# Editing a helical minibinder against an HD domain protein

The target is an HD domain-containing protein from Verrucomicrobiae, and the sequence used here may be just one domain of it.

Target sequence: MLTSSELPLWQLVTARFRLGAHSDHGPRHWRTVLRNGLYLCRHHAADEEVIRFFALFHDSCRENEYRDPQHGLRGAQLALEFREAGHYQLDDTRMGLLVTACEIHNGAAPQSDPTLAVCLDADRLDLGRVGITPDPARLSTSTARDIAARLAWHELESK

The binder is a minibinder of 77 residues.

Starting design: SKVTQKEYDEMLELQEYVENGEYKKAEKLIKKILKKAPEDAKLQVQFALEFVQNGSYDVLAFQVMLMVKVMKRKLQQ

A model of the two together, with the target as the first chain:
């Protein structure tokens, strides 16, 4: 659930997004990653604020819908740039988690750190949008693995 | 956690190795730093080691730059 205090930041990032509103990696996807991440935060001791920024920034600097191996790094760089410019606040330790999550999200093996785990899973649970069924073996949290193993995608929509 | 001047200087040395492309020296120094890394920095240092070992040098440079910034702020506190 996107808060009113987050909306200006989301509008700024959306306005510069190169692929347009209908991209498979655009704002609709970012909102789905946020929904998935907030759901997983109810079941794991992850940093919700980091997950909120990850949802926004992780794909924000994509240059195409296909192979874009540097997009995670560019997303991390944008997140740092926007914090330095004063568009949001996040202390340095938590910024490290955000940057790492963005940098590794595309290809990383499952993660044991709960914040990284939720970030990666929140993203991978939306693979259905591009015709890919998420593989439980590529998911980090027990909650996401169980959802994927049971094909229980509707649970991510529950409050 | 607190940061000493010696630890900060060590991270600056790492940044120099990475900027100069001296990745074997960078890897050796990362391993040394990892042995004594505090819990709140250990994850980032572990990823720096992974990046240098996998040849992901541009992400390594970014991670090291961020670690330098964090340590500088902590040293000044």
């Amino acid at each position: 659930m996107l808060t009113s205090s987050e909306l200006p930041l989301w509008q700024l990032v959306t306005a510069r997004f190169r692929l347009g509103a209908h991209s498979d990696h655009g704002p609709r996807h970012w909102r789905t990653v946020l929904r998935n991440g907030l759901y997983l935060c109810r079941h794991h001791a992850a940093d919700e604020e980091v997950i909120r920024f990850f949802a926004l920034f992780h794909d924000s600097c994509r240059e195409n819908e296909y192979r874009d191996p540097q997009h995670g790094l560019r997303g991390a760089q944008l997140a740092l740039e926007f914090r330095e410019a004063g568009h949001y606040q996040l202390d340095d330790t938590r910024m490290g988690l955000l940057v790492t999550a963005c940098e590794i999200h595309n290809g990383a093996a499952p993660q044991s750190d709960p914040t990284l785990a939720v970030c990666l899973d929140a993203d991978r649970l939306d693979l259905g949008r591009v015709g890919i069924t998420p593989d439980p073996a590529r998911l980090s949290t027990s909650t996401a693995r169980d959802i994927a193993a049971r094909l229980a995608w509707h649970e991510l929509e529950s409050k | 956690s607190k940061v000493t001047q010696k630890e900060y200087d060590e991270m600056l040395e790492l940044q120099e190795y990475v900027e100069n492309g001296e990745y074997k020296k960078a890897e050796k120094l990362i391993k040394k730093i990892l042995k004594k890394a505090p819990e709140d920095a250990k994850l980032q240092v572990q990823f720096a080691l992974e990046f240098v070992q996998n040849g992901s040098y541009d992400v390594l440079a970014f991670q090291v730059m961020l670690m330098v910034k964090v340590m500088k702020r902590k040293l000044q506190q």

The site is mostly helical. It mixes the target's hydrophobic Leu73, Leu80, Val99, Ile104 and Leu116 with polar Gln70 and Thr100 and acidic Glu84, Asp92 and Glu103. The binder meets it with helices 3 and 4.

All structures and binding effects described here come from computation, not measurement. Each trial edits the running best, initially the starting design, and is compared with it.

## Trial 1

Q: The binder's Val70, in helix 4, packs against the target's Asp92. What does V70Y do?

A: The variant ranks far lower and is set aside. It has no reliable modelled pose, so its contacts are unknown. A tyrosine ring may need more room than this spot offers.

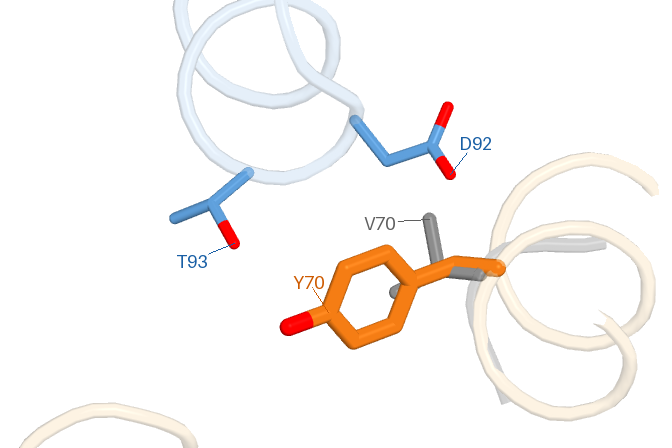
V70Y overlaid on the earlier pose near Asp92 and Thr93, with the old side chain gray, the new one orange and target residues blue. In every panel, a dashed line is a polar contact in that particular model; a bond that most other predictions lack is treated as absent in the text.

## Trial 2

Q: Further along helix 4, the binder's Arg73 forms a salt bridge with the target's Asp92. How does R73E fare?

A: It is predicted to impair binding, and no convincing pose emerges. Glutamate cannot form a salt bridge with aspartate, so losing that pairing is the likely cost.

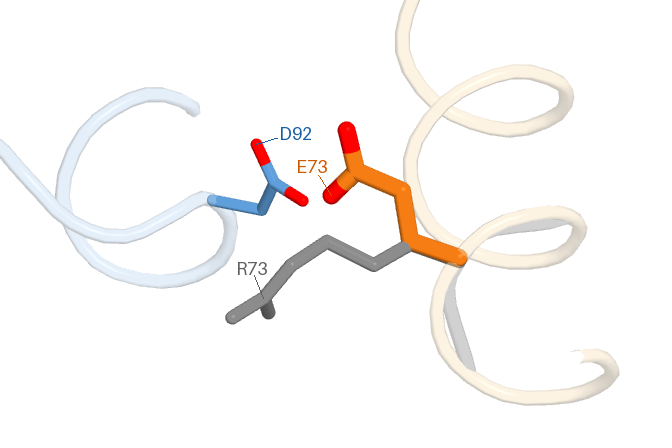
R73E overlaid on the earlier pose beside the target's Asp92.

## Trial 3

Q: R73M replaces the same arginine, the partner of the target's Asp92, with a long, uncharged side chain. What follows?

A: The design ranks far lower, again without a dependable pose. Both replacements remove the positive charge, which suggests that it matters, though that does not explain why methionine fares worse than glutamate. Arg73 stays.

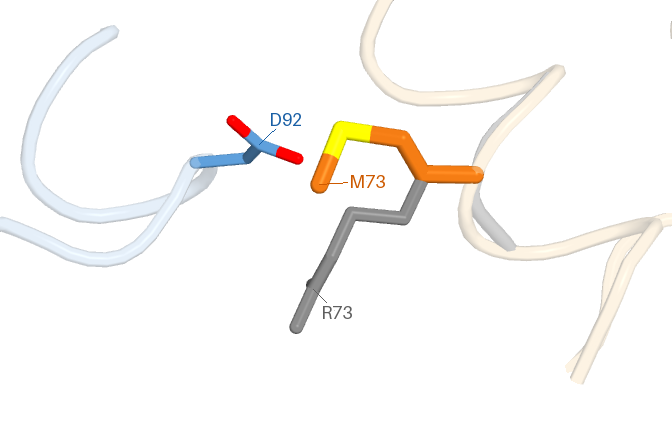
R73M overlaid on the earlier pose beside the target's Asp92.

## Trial 4

Q: The binder's Gln63, in helix 4, hydrogen-bonds to the target's Thr100 and rests against Glu103. What comes of Q63Y?

A: This variant ranks lower, and its placement is uncertain. Tyrosine can form hydrogen bonds too, but its rigid ring probably cannot put a polar group where glutamine does.

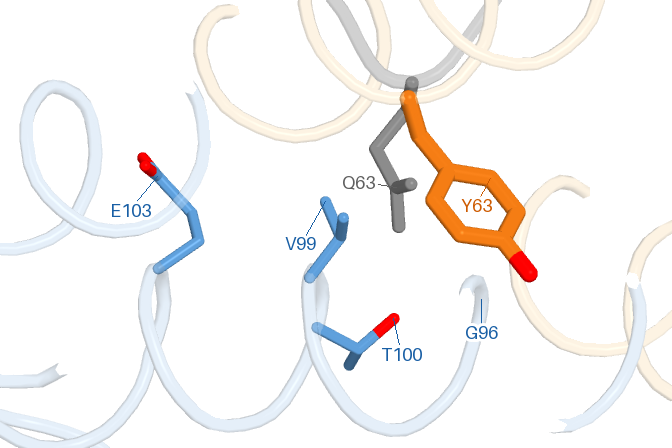
Q63Y near the target's Gly96, Val99, Thr100 and Glu103.

## Trial 5

Q: Also in helix 4, the binder's Asp58 hydrogen-bonds to the target's Gln70. What is the effect of D58N?

A: The ranking is about the same, and the edit is not kept. The binder adopts a different pose, in which Asn58 hydrogen-bonds to the backbone of the target's Gln77. The charge may be dispensable, but the shift makes that hard to judge.

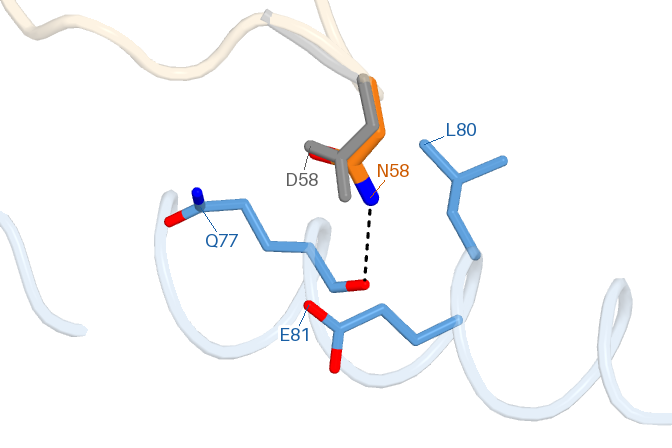
D58N, with the old binder overlaid on the new pose, near the target's Gln77, Leu80 and Glu81.

## Trial 6

Q: Near the end of helix 4, the binder's Lys74 only grazes the target's Thr93. How does K74P turn out?

A: It is predicted to impair binding severely, leaving no trustworthy pose. So faint a contact hardly explains this. Proline lacks the backbone NH that helices rely on and may disturb the turn holding the binder's Arg73.

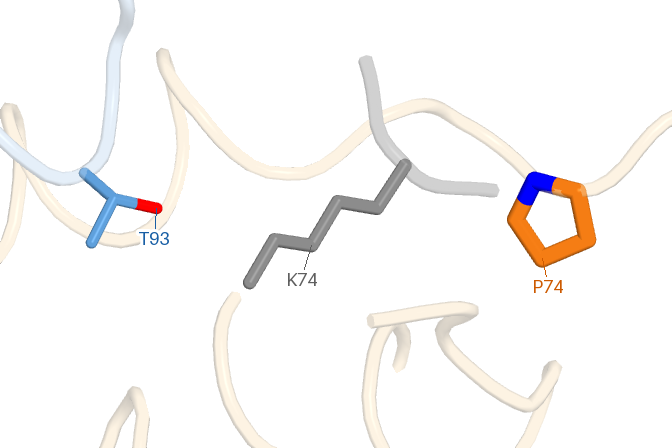
K74P overlaid on the earlier pose near the target's Thr93.

## Trial 7

Q: The binder's Phe62, in helix 4, lies against the target's Leu73, Ala76, Gln77, Leu80 and Val99. What happens with F62G?

A: The variant ranks far lower and cannot be placed with confidence. Glycine probably leaves this largely hydrophobic patch uncovered, and its flexibility may also loosen the helix.

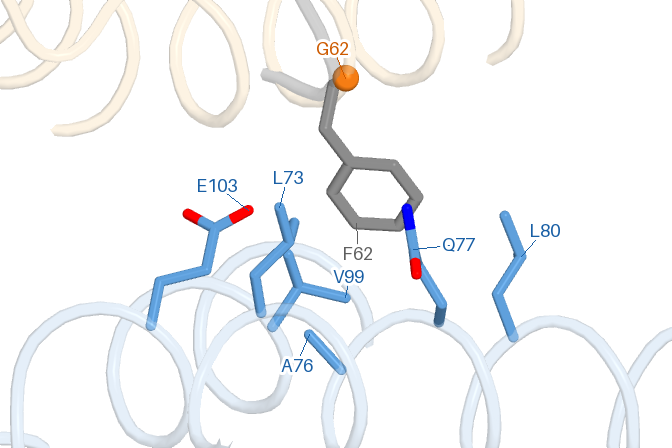
F62G overlaid on the earlier pose by the target's Leu73, Ala76, Gln77, Leu80 and Val99.

## Trial 8

Q: The binder's Lys74 brushes the target's Thr93. Where does K74D leave the design?

A: It ranks far lower, with no reliable pose. Like proline, aspartate suits the body of a helix poorly and removes a positive charge near the target's Asp92. Either effect could underlie both results, but the contacts cannot settle it.

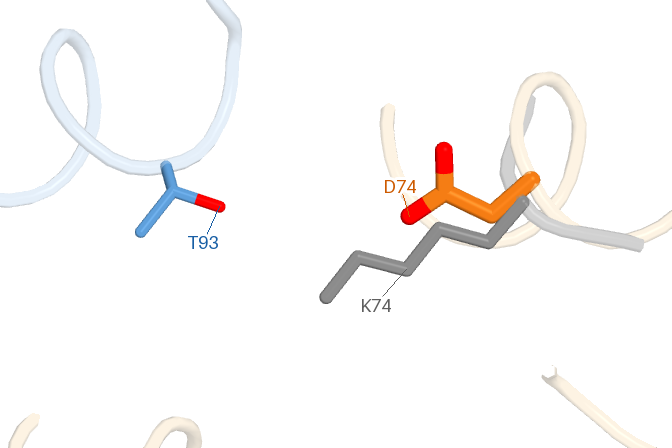
K74D overlaid on the earlier pose near the target's Thr93.

## Trial 9

Q: The binder's Leu66, in helix 4, sits against the target's Val99. What does L66S bring?

A: The edit is predicted to impair binding greatly, and the pose is unresolved. Small, polar serine is probably a poor substitute for leucine against a hydrophobic neighbour.

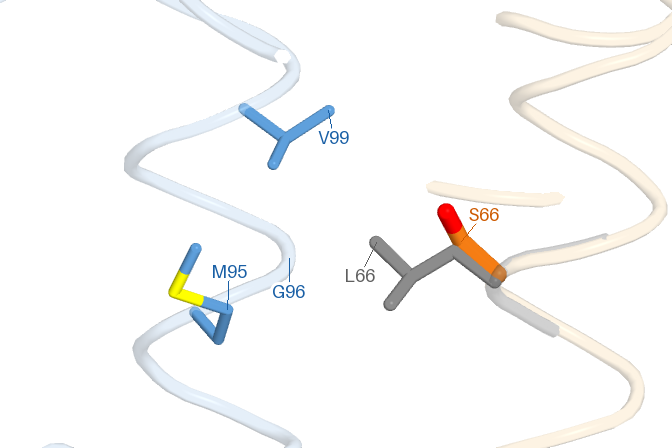
L66S overlaid on the earlier pose near the target's Met95, Gly96 and Val99.

## Trial 10

Q: V70R puts a positive charge where the binder's Val70 packs against the target's Asp92. What is the result?

A: The design ranks far lower, and no credible pose is found. Pairing opposite charges looks attractive, but arginine, like tyrosine, extends well beyond valine. Fit may matter more than charge here.

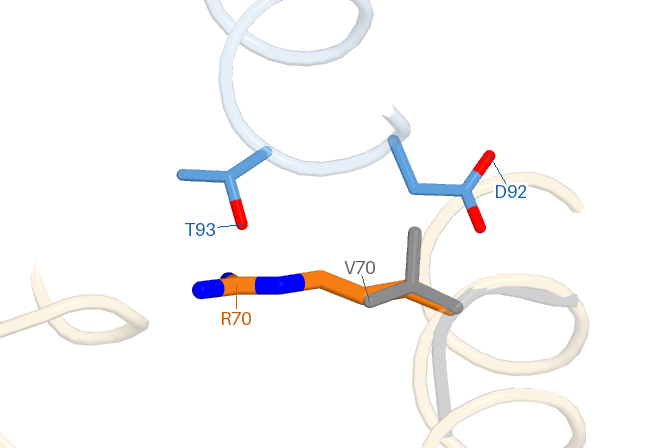
V70R overlaid on the earlier pose near the target's Asp92 and Thr93.

## Trial 11

Q: V70I adds a carbon to the binder's Val70, still lying against the target's Asp92. How does it compare?

A: It ranks higher and becomes the running best. Ile70 keeps the contact, and the binder's Arg73 now packs against Asp92 as well as pairing with its charge. Isoleucine retains valine's branched shape and plausibly fills a space too tight for tyrosine or arginine.

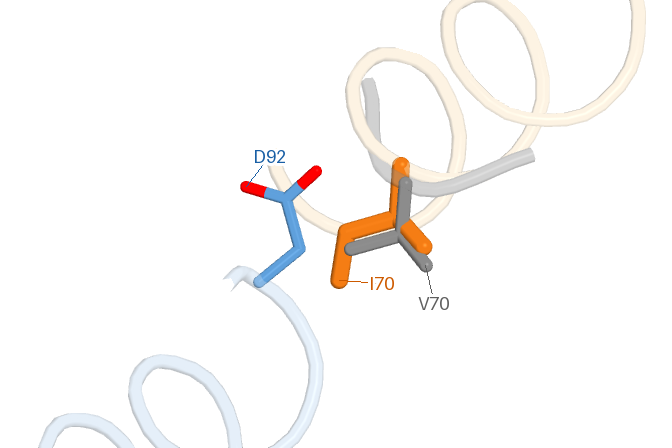
V70I beside the target's Asp92.

## Trial 12

Q: In helix 3, the binder's Phe47 covers the target's Thr100, Ile104 and Leu116. What does F47L change?

A: The variant ranks far lower, so Phe47 stays. Leu47 retains Thr100 but no longer packs against Ile104 or Leu116. Being hydrophobic seems insufficient without the ring's reach.

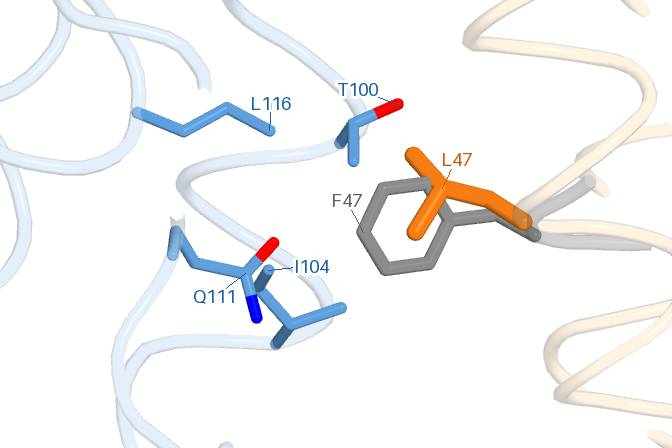
F47L among the target's Thr100, Ile104, Gln111 and Leu116.

## Trial 13

Q: The binder's Gln44, in helix 3, rests on the target's Gly96. How does Q44F fare?

A: It is predicted to improve binding greatly and joins V70I in the running best. Phe44 contacts Gly96 and Leu97, while the binder's Phe47 gains the target's Gln111. Glycine has no side chain, so it probably leaves an open surface where a flat ring can lie and reach the neighbouring leucine.

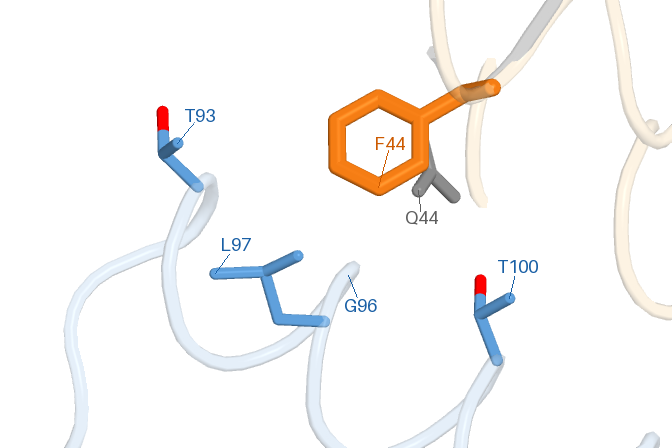
Q44F near the target's Thr93, Gly96, Leu97 and Thr100.

## Trial 14

Q: The binder's Phe62 still spans the target's Leu73, Ala76, Gln77, Leu80 and Val99. What comes of F62L?

A: The ranking hardly moves, and Phe62 is retained. Leu62 packs only against Val99. The binder's Phe44, Phe51 and Asp58 gain contacts with the target's Thr93, Glu103 and Leu73, respectively. Its Phe47 loses Gln111, Leu66 loses Leu80, and Asp58 loses the hydrogen bond to Gln70. Unlike glycine, leucine may supply enough hydrophobic bulk for these changes to balance out.

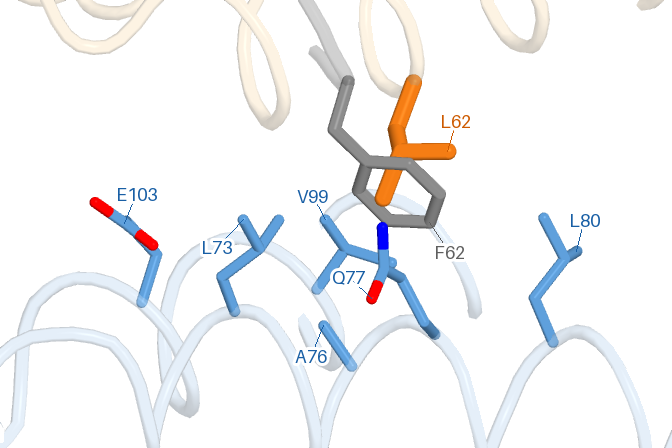
F62L near the target's Leu73, Ala76, Gln77, Leu80 and Val99.

## Trial 15

Q: The binder's Phe47 now touches the target's Thr100, Ile104, Gln111 and Leu116. What happens with F47V?

A: The design ranks far lower. Its pose changes, and Val47 only skims the target's Thr100, Glu103 and Ile104. As with leucine, a shorter side chain seems unable to span this patch.

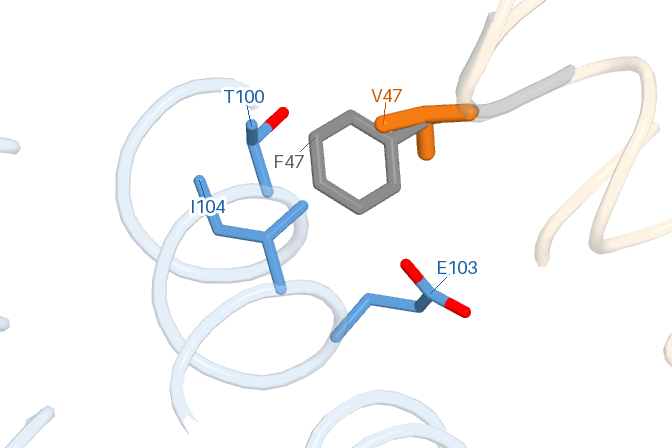
F47V, with the old binder overlaid on the new pose, near the target's Thr100, Glu103 and Ile104.

## Trial 16

Q: F62W enlarges the binder ring that meets the target's Leu73, Ala76, Gln77, Leu80 and Val99. What follows?

A: It ranks lower and is dropped. Trp62 keeps those contacts except Val99. The surrounding contacts shift much as they do with leucine, and the binder's Gln63 gains a hydrogen bond to the backbone of the target's Gly96. Since phenylalanine and leucine both reach Val99, that contact may matter more than sheer coverage.

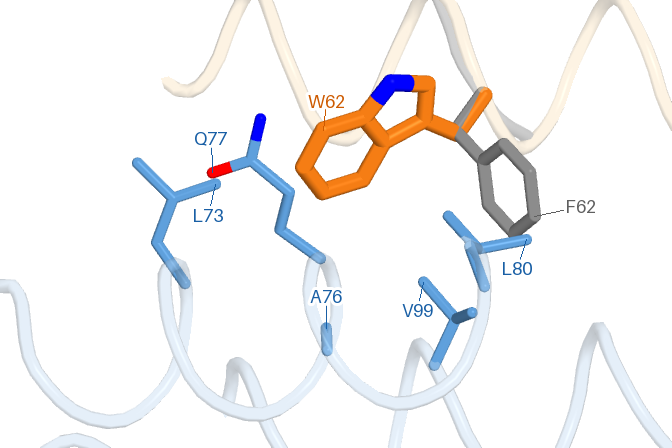
F62W, with the old binder overlaid on the new pose, by the target's Leu73, Ala76, Gln77, Leu80 and Val99.

## Trial 17

Q: In the running best, the binder's Val59, in helix 4, contacts the target's Leu73 and Glu103. What does V59T do?

A: The edit is predicted to improve binding and is carried forward. Thr59 keeps Glu103 but loses Leu73, and the binder's Phe51 gains contact with Glu103. A hydroxyl may suit this acidic neighbour better than a methyl does, although no new hydrogen bond appears to confirm that.

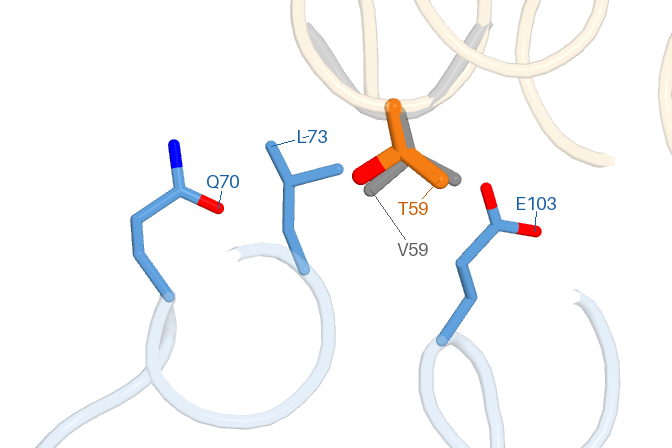
V59T near the target's Gln70, Leu73 and Glu103.

## Trial 18

Q: The binder's Leu66 now lies against the target's Leu80 and Val99. How does L66F turn out?

A: It ranks about level, so Leu66 stays. Phe66 keeps Leu80 and trades Val99 for Met95 and Gly96. Together with the serine result, this suggests that the position needs hydrophobic bulk but tolerates different shapes.

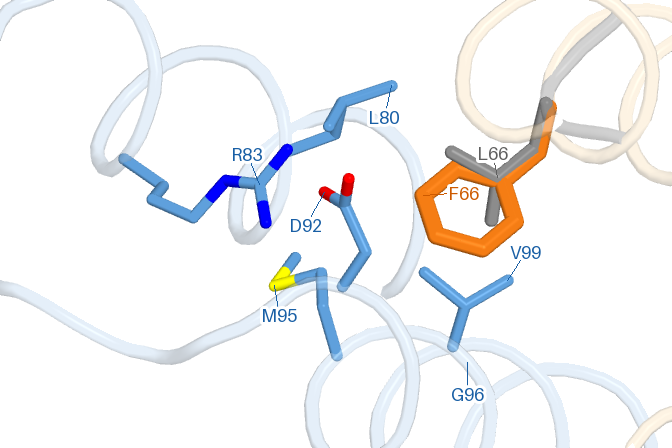
L66F near the target's Leu80, Met95, Gly96 and Val99.

## The final design

The overall best carries Q44F+V59T+V70I. It ranks far higher than the starting design, and its interface is predicted with confidence.

Final sequence: SKVTQKEYDEMLELQEYVENGEYKKAEKLIKKILKKAPEDAKLFVQFALEFVQNGSYDTLAFQVMLMVKIMKRKLQQ

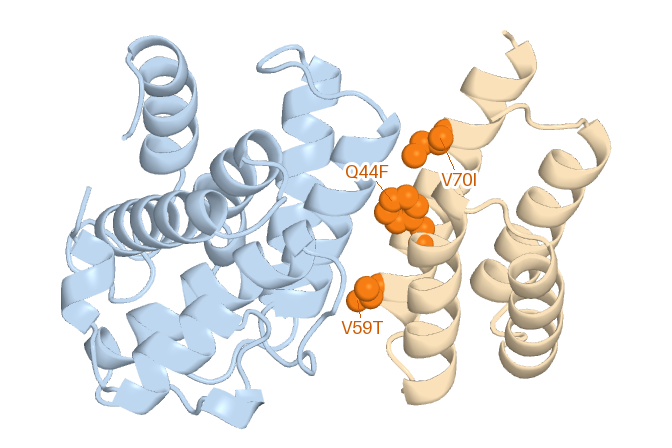
The whole final complex, with the target pale blue, the binder pale orange and side chains that differ from the start as orange spheres.

## What this target wants from a binder

On binder helix 3, the predictions favor phenylalanine at position 44, over the target's Gly96 and Leu97, and at position 47, across Thr100, Ile104, Gln111 and Leu116. The binder's Leu43 and Phe51 extend this face but go untested.

On helix 4, they favor phenylalanine or leucine at positions 62 and 66, facing the patch around the target's Leu80 and Val99. Position 70 suits compact, branched isoleucine against Asp92. Among polar residues, the preferences are threonine at 59 beside Glu103, glutamine at 63 for the hydrogen bond to Thr100, and arginine at 73 for the salt bridge to Asp92. The binder's Lys69 also pairs with the target's Glu84, though that is untested.

The predictions argue against shrinking the binder's Phe47, placing glycine or tryptophan at 62, tyrosine at 63, serine at 66, or tyrosine or arginine at 70. They also disfavor removing the positive charge at 73 and putting proline or aspartate at 74, even though that position has so little contact with the target.